Side-chain changes in a minibinder against a bacterial DNA repair methyltransferase

The target is a bacterial methylated-DNA--[protein]-cysteine S-methyltransferase: MKEKSPTAERSPRWQAIYEVVARIPYGRVATYGQVAALAGYPGRARQVGYALAGMPEDLDLPWHRVINAQGEVSPRTWTKIHEFQQVLLEREGIVFKGVRLDLKCYRWEPEDS

The starting binder has 81 residues: VDEDDLRSFDPSVLVLAQRARYEARRPGGLTTQEVAEMLIEEASREDAERMLPLAEELVERYGEEGEVFRRLVAALRRRLA

Computed backbone of the complex, before any changes:
């Protein structure tokens, strides 16, 4: 039974990651590890980053709502590239204290099943 | 089996790729490649030197799926040449 396209250009892993990222609400964040676990790939936090970096051009996902486990957009404070992500989060009302946001305040908590 | 990729993850390539895509969608008419080249020129030489091997590793790992990484490598090599 083959209802879906048989092409394997994009892995089911990346598709599962994209579906999780699409669910992160406005004004909330998730860690890379949290997204990986919710997508069914616990321990694969780097795969989340790779999937977002290679995201198809016609997909418009809130990649900026995915941050590290320390509440930072990057462990590096001097890279202007990373300031872009912080600005996007601040536009959603998230407050940073220096380079960190308070995950207790802003982490997405999806319903428990 | 190994858990994740054994090399360190550096989010610089992710954020650069996403910023280039974001800026290219704005009504300015620049392509993603053109924006990526501008961002790479704005980066310090030290940052560009750090990003190049990371992008090259992603090309090797995700070849056909990582078209964006090949474009980034080309731009980084030009910046550093």
């Amino acid at each position: 039974m083959k209802e879906k396209s048989p092409t394997a250009e994009r892995s089911p892993r990346w598709q599962a990651i994209y579906e999780v990222v699409a669910r992160i609400p406005y004004g909330r964040v998730a860690t890379y590890g949290q997204v990986a676990a919710l997508a069914g790939y616990p321990g694969r936090a780097r795969q989340v980053g790779y999937a977002l970096a290679g995201m198809p051009e016609d997909l418009d996902l809130p990649w900026h709502r995915v941050i590290n486990a320390q509440g930072e957009v990057s462990p590096r404070t001097w890279t202007k590239i990373h300031e872009f992500q912080q600005v996007l989060l601040e536009r959603e009302g998230i407050v940073f204290k220096g380079v960190r946001l308070d995950l207790k305040c802003y982490r997405w908590e999806p319903e428990d099943s | 089996v190994d858990e994740d990729d054994l090399r360190s993850f550096d989010p610089s390539v992710l954020v650069l790729a996403q910023r280039a895509r974001y800026e290219a969608r704005r009504p300015g008419g620049l392509t993603t490649q053109e924006v990526a080249e501008m961002l790479i020129e704005e980066a310090s030489r030290e940052d560009a030197e750090r990003m190049l091997p990371l992008a090259e590793e992603l090309v090797e790992r995700y070849g056909e799926e990582g078209e964006v990484f090949r474009r980034l490598v080309a731009a980084l090599r030009r910046r550093l040449a």

The site on the target includes a helical stretch from A45 to G54, the aromatic residues W14, Y32 and W63, and a loop from V73 to W78 that leads toward I81 and F84. Every structure and effect described here is computed, not measured. Each mutant is made from and compared with the working design, the best binder so far. Mutations are always in the binder, and target residues are identified as such.

With L14->Q and Q18->I, the complex is predicted to be far less stable. In the starting binder's first helix, L14 rests against target L52 and A53, while Q18 touches target W63 and hydrogen-bonds to the target L52 backbone. The mutant cannot be placed reliably, so its contacts are unknown.

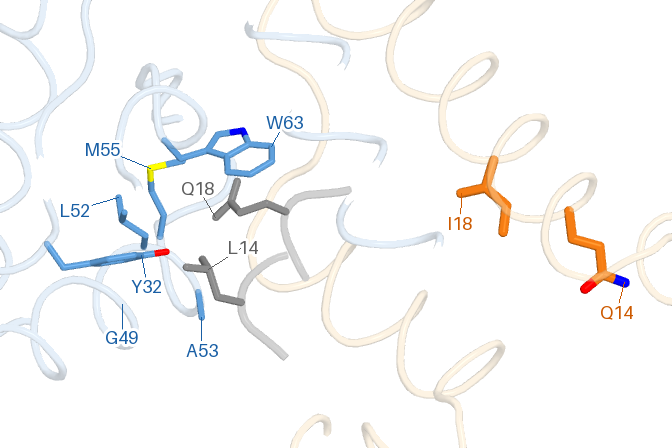
L14->Q and Q18->I overlaid on the earlier pose near target L52, A53 and W63, with old side chains gray, new ones orange and target residues blue. Each close-up shows one of several predicted models, with close polar atoms joined by dashes; some don't hold up in repeat predictions, and the text doesn't count them.

The pair R19->M and R25->P falls far below the working design in the prediction. R19 originally lies against target F84, and R25 forms a salt bridge with target D60. No dependable pose emerges, but proline cannot keep that bridge and may distort the helix.

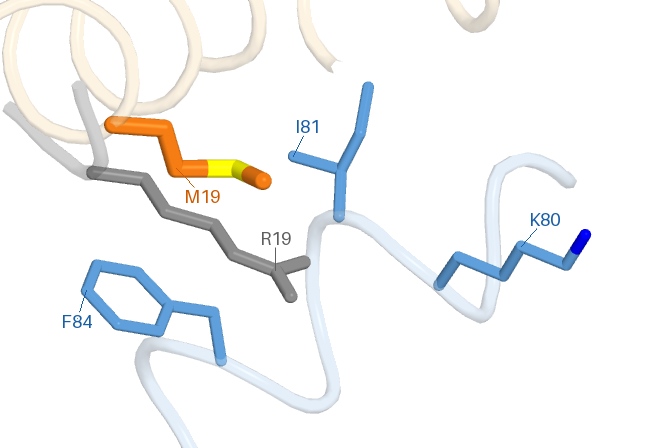
R19->M near target K80, I81 and F84.

The E65->D mutant's predicted grip is about the same as before. This loop glutamate only grazes the target, and the shorter aspartate makes no lasting contact. New contacts elsewhere bring no clear benefit, and E65 stays.

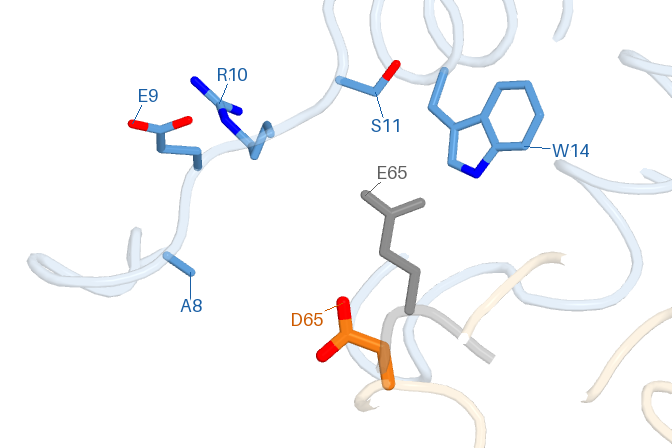
E65->D near target R10, S11 and W14.

Combining F9->W with R19->G is predicted to destabilize the complex greatly. F9, in a loop, normally lies against target R46, G49 and Y50. The mutant's placement is uncertain. Tryptophan might crowd that patch, while glycine removes the side chain that meets target F84.

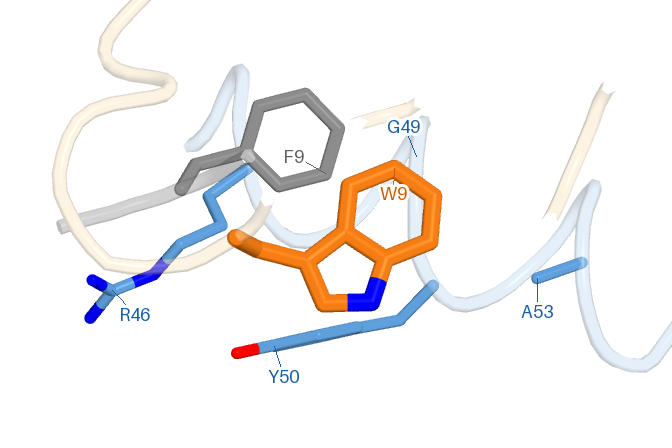
F9->W near target R46, G49 and Y50.

If the binder acquires D10->G and Q18->L, the complex is expected to be much less stable. The new side chains can supply neither D10's salt bridge to target R76 nor Q18's hydrogen bond. Either loss could matter, though there is no trustworthy pose to inspect.

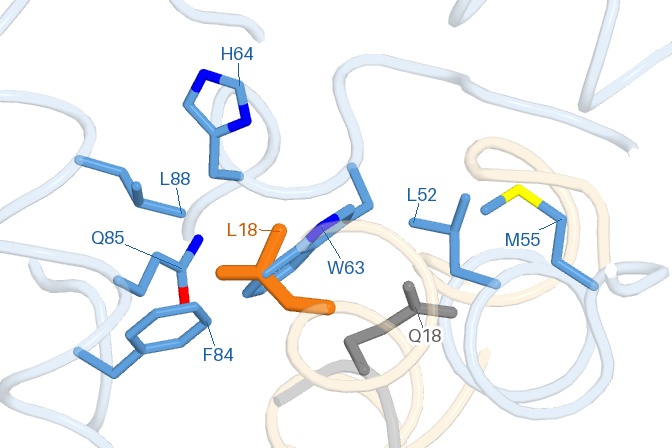
Q18->L overlaid on the earlier pose near target L52, M55 and W63.

The pair L6->D and S8->E is predicted to outperform the working design. Position 6 has no steady contact before or after, and position 8 shifts from grazing target R46 to grazing target P75. Elsewhere, binder T32 gains a hydrogen bond to target E57. A more acidic loop may suit the nearby target arginines, but direct contacts do not explain the gain. Both mutations enter the working design.

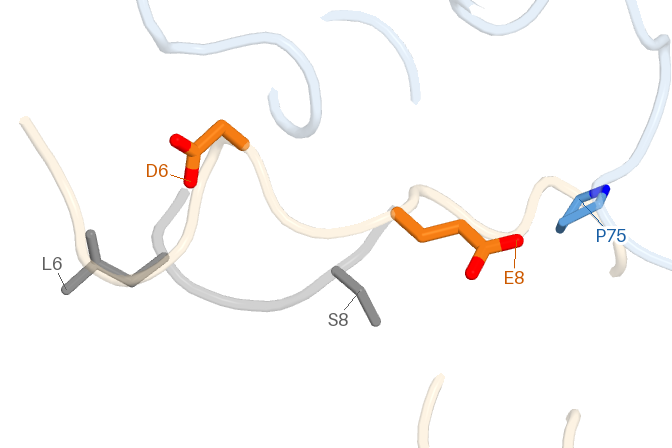
L6->D and S8->E with target P75, the old binder overlaid on the new pose.

With D5->Y and F69->H, the modelled grip is looser. Y5 settles against target A45, while H69 exchanges phenylalanine's packing on target A53 and G54 for a hydrogen bond to the backbone of that alanine. Binder P11 also loses target P75. The lost nonpolar contact may outweigh the additions.

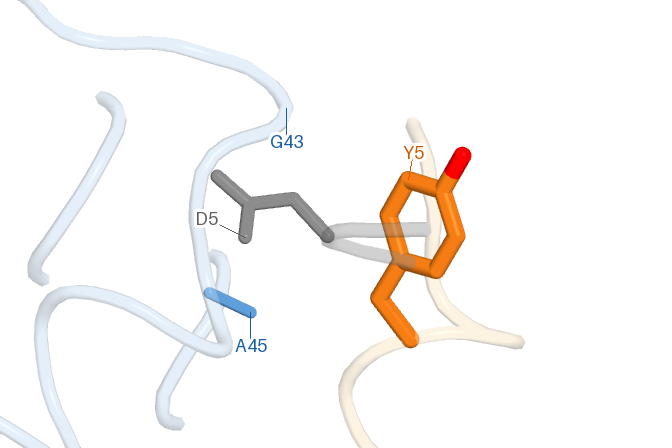
D5->Y near target G43 and A45, the old binder overlaid on the new pose.

Q18->G destabilizes the predicted complex. In the working design, glutamine lies against target W63 and hydrogen-bonds to both it and the target L52 backbone. Glycine scarcely reaches the tryptophan. This single mutation shows the value of Q18, probably through its contacts and its greater suitability for a helix.

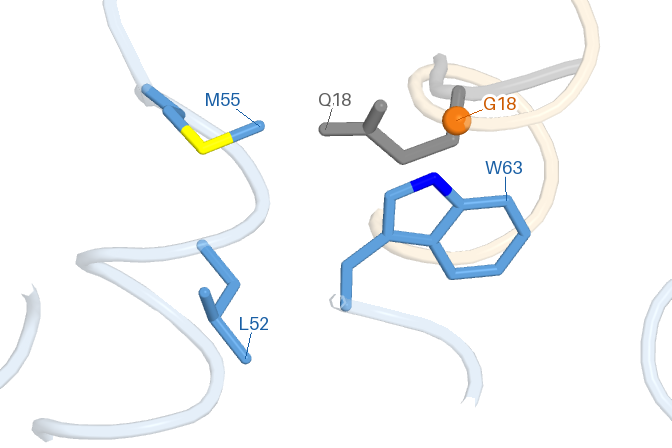
Q18->G near target L52, M55 and W63.

Given L16->F and Y62->F, the complex is expected to be about as stable as before. Position 16 still touches target I81. In the third helix, F62 loses tyrosine's hydrogen bond to the target Y50 backbone but keeps its ring against target W14, Y50 and G54, suggesting that the ring matters more than the hydroxyl. Neither mutation is kept.

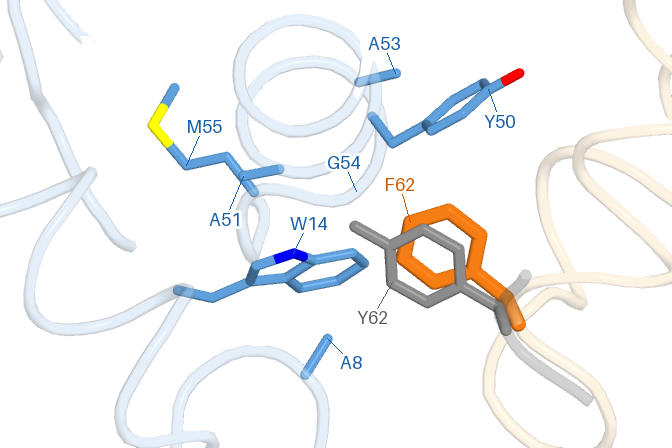
Y62->F near target W14, Y50 and G54.

Q18->F is predicted to underperform the working design. The ring touches target L52, M55 and W63, but glutamine's hydrogen bonds disappear, as does the bond from binder R21 to the target L59 backbone. Broader nonpolar contact apparently cannot replace a well-placed amide here.

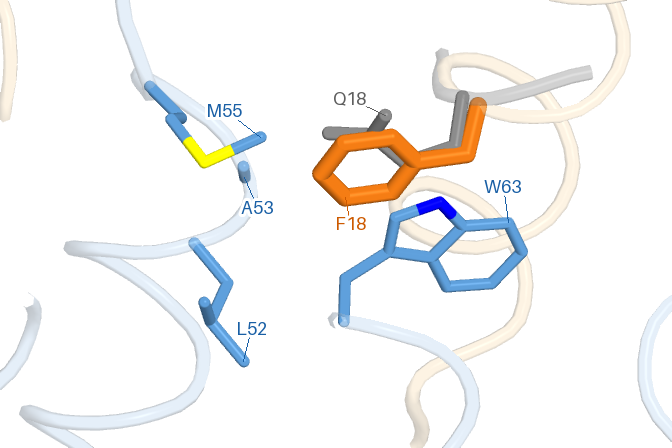
Q18->F near target L52, M55 and W63.

The mutant carrying L58->R and E65->Q has a looser computed grip. Leucine spans target Y50 and A53, whereas arginine keeps only the tyrosine. Q65 gains a hydrogen bond to the target E9 backbone, but binder Y62 loses its bond to target Y50 and its contact with target G54. A long, charged side chain at 58 may unsettle this cluster, although the pair does not isolate it.

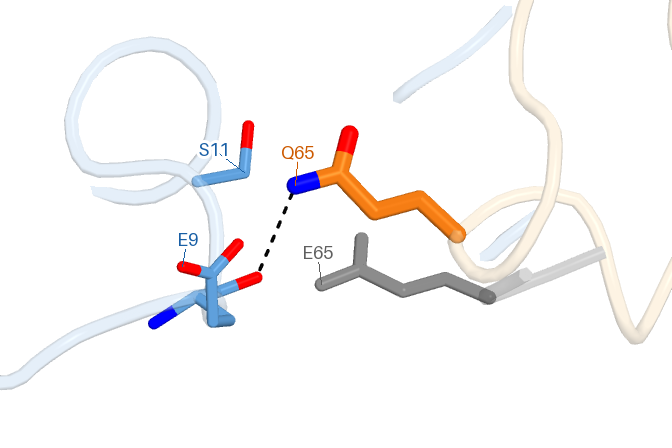
E65->Q near target E9 and S11, the old binder overlaid on the new pose.

R61->V stabilizes the modelled complex. Arginine in the third helix touches target W14 and Y50 but brings its positive charge close to target R13. Valine keeps both aromatic contacts, so the likely benefit is relief from repulsion with packing intact. V61 joins the working design.

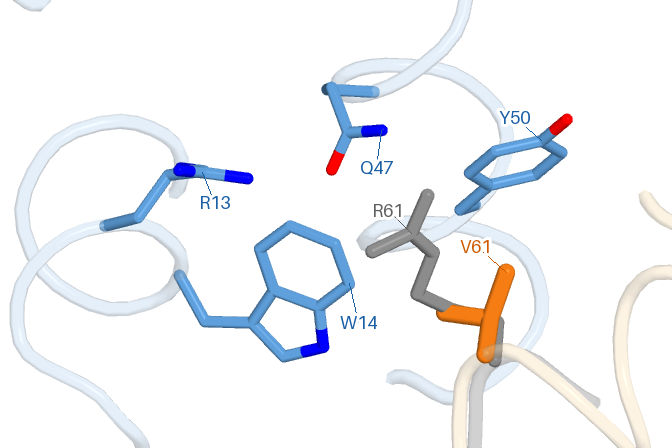
R61->V near target R13, W14 and Y50.

If the binder takes on L14->D and R50->I, the complex is predicted to be less stable. D14 hydrogen-bonds to target Y32 but puts a charge against target L52 and A53, where leucine was. Position 50 only skims the target in either form, so the cost of stripping water from aspartate is the likelier cause.

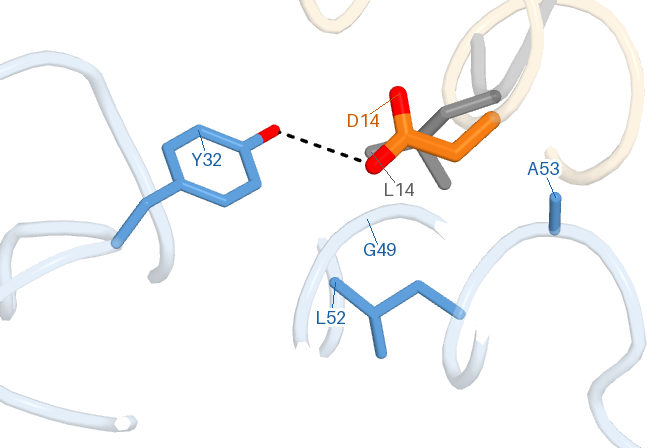
L14->D near target Y32, G49, L52 and A53.

The pair Y22->A and V61->D ranks below the working design in the prediction. Alanine gives up most of tyrosine's contact with target F84. D61 forms a salt bridge with target R13, but both it and binder Y62 lose their packing against target W14. The new charge pair seems insufficient to repay these losses.

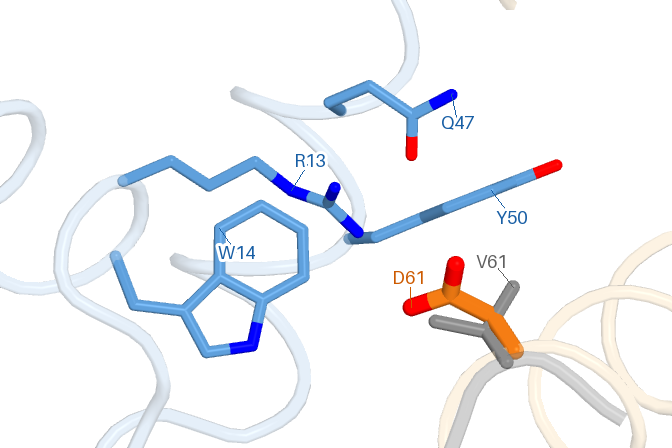
V61->D near target R13, W14 and Y50.

With A17->L and A43->K, the predicted grip is tighter. Position 17 only brushes target A53 before and after, while the loop lysine reaches target I81, where alanine merely grazed target T79. Binder L14 and V15 gain contacts with target W63 and F84, respectively, although Q18 loses its bond to target L52. The benefit may come from closer seating of the first helix and cannot be assigned to either mutation alone. Both are carried forward.

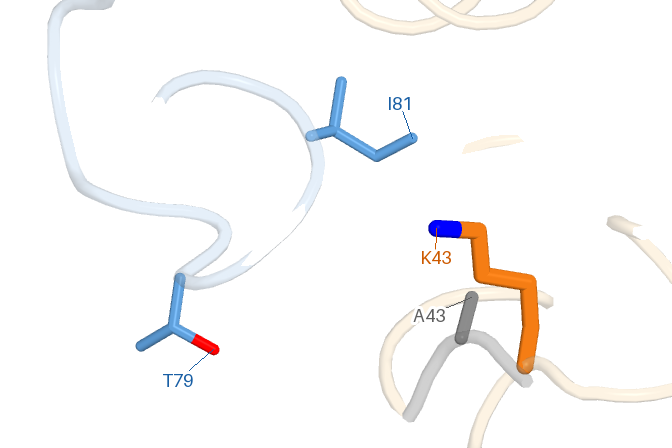
A43->K near target T79 and I81.

Together, R19->M and Y62->N greatly destabilize the computed complex. Methionine preserves the contact with target F84. Asparagine, however, trades all of tyrosine's packing and hydrogen bonding with target W14, Y50 and G54 for a bond to target R10. Loss of the ring is a plausible cause, though R19->M has not been tested alone.

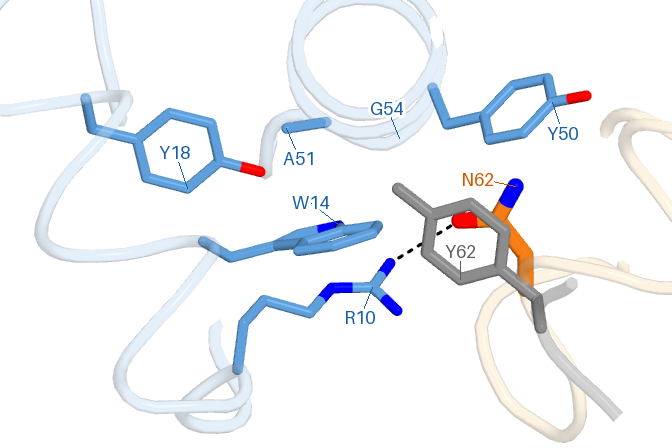
Y62->N near target R10, W14, Y50 and G54.

With P11->S and E57->M, the complex is expected to be less stable. Serine replaces proline's contact at target S74 with hydrogen bonds to target H82 and the target V73 backbone. Methionine still touches target Y50 but forfeits glutamate's hydrogen bond to it and the salt bridge to target R46. Those losses or a more flexible loop could be responsible.

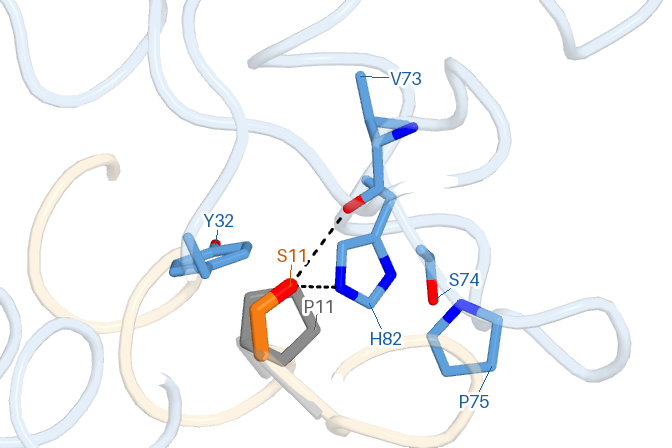
P11->S near target V73, S74 and H82.

Q18->G, now made in the updated working design, is predicted to underperform it. The packing and hydrogen bond to target W63 are lost, and binder R21 and K43 also give up contacts. Since this background already lacks the bond to target L52, the result points to target W63 as glutamine's more important partner.

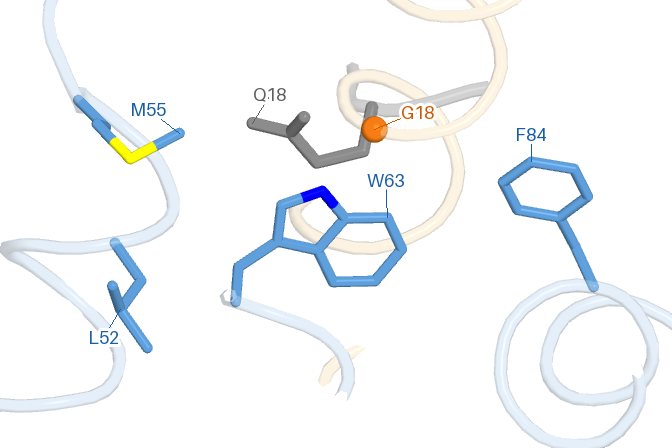
Q18->G near target L52, W63 and F84.

The best design overall carries L6->D, S8->E, A17->L, A43->K and R61->V, and is predicted to be far better than the start, with a confidently modelled interface: VDEDDDREFDPSVLVLLQRARYEARRPGGLTTQEVAEMLIEEKSREDAERMLPLAEELVEVYGEEGEVFRRLVAALRRRLA

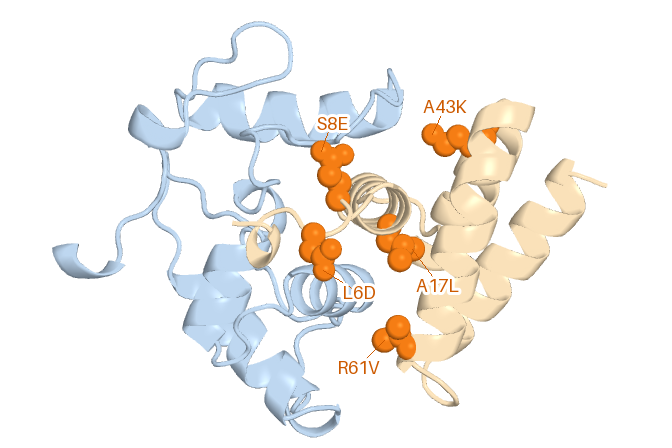
The final complex, with the target pale blue, the binder pale orange and side chains that differ from the start shown as orange spheres.

The predictions favor a binder that covers this target's aromatic and small nonpolar residues while keeping selected polar contacts. On the first helix, that means leucine at 14 against target L52 and A53, and glutamine at 18 against target W63. Binder V15, R19, Y22 and K43 cover the target I81 and F84 patch, and R21 bonds to the target backbone, although their separate contributions are untested.

Around target W14, Y50 and G54, the predictions favor an aromatic ring at binder position 62 and a compact, uncharged side chain at 61. Paired mutations also support keeping F9, P11, L58 and F69, a glutamate at 57 facing target R46, and acidic residues at 6 and 8. They argue against positive charge beside target R13, charges on the nonpolar surface around target A53, glycine or proline along the first helix's contact face, and giving up established packing for a new hydrogen bond or salt bridge.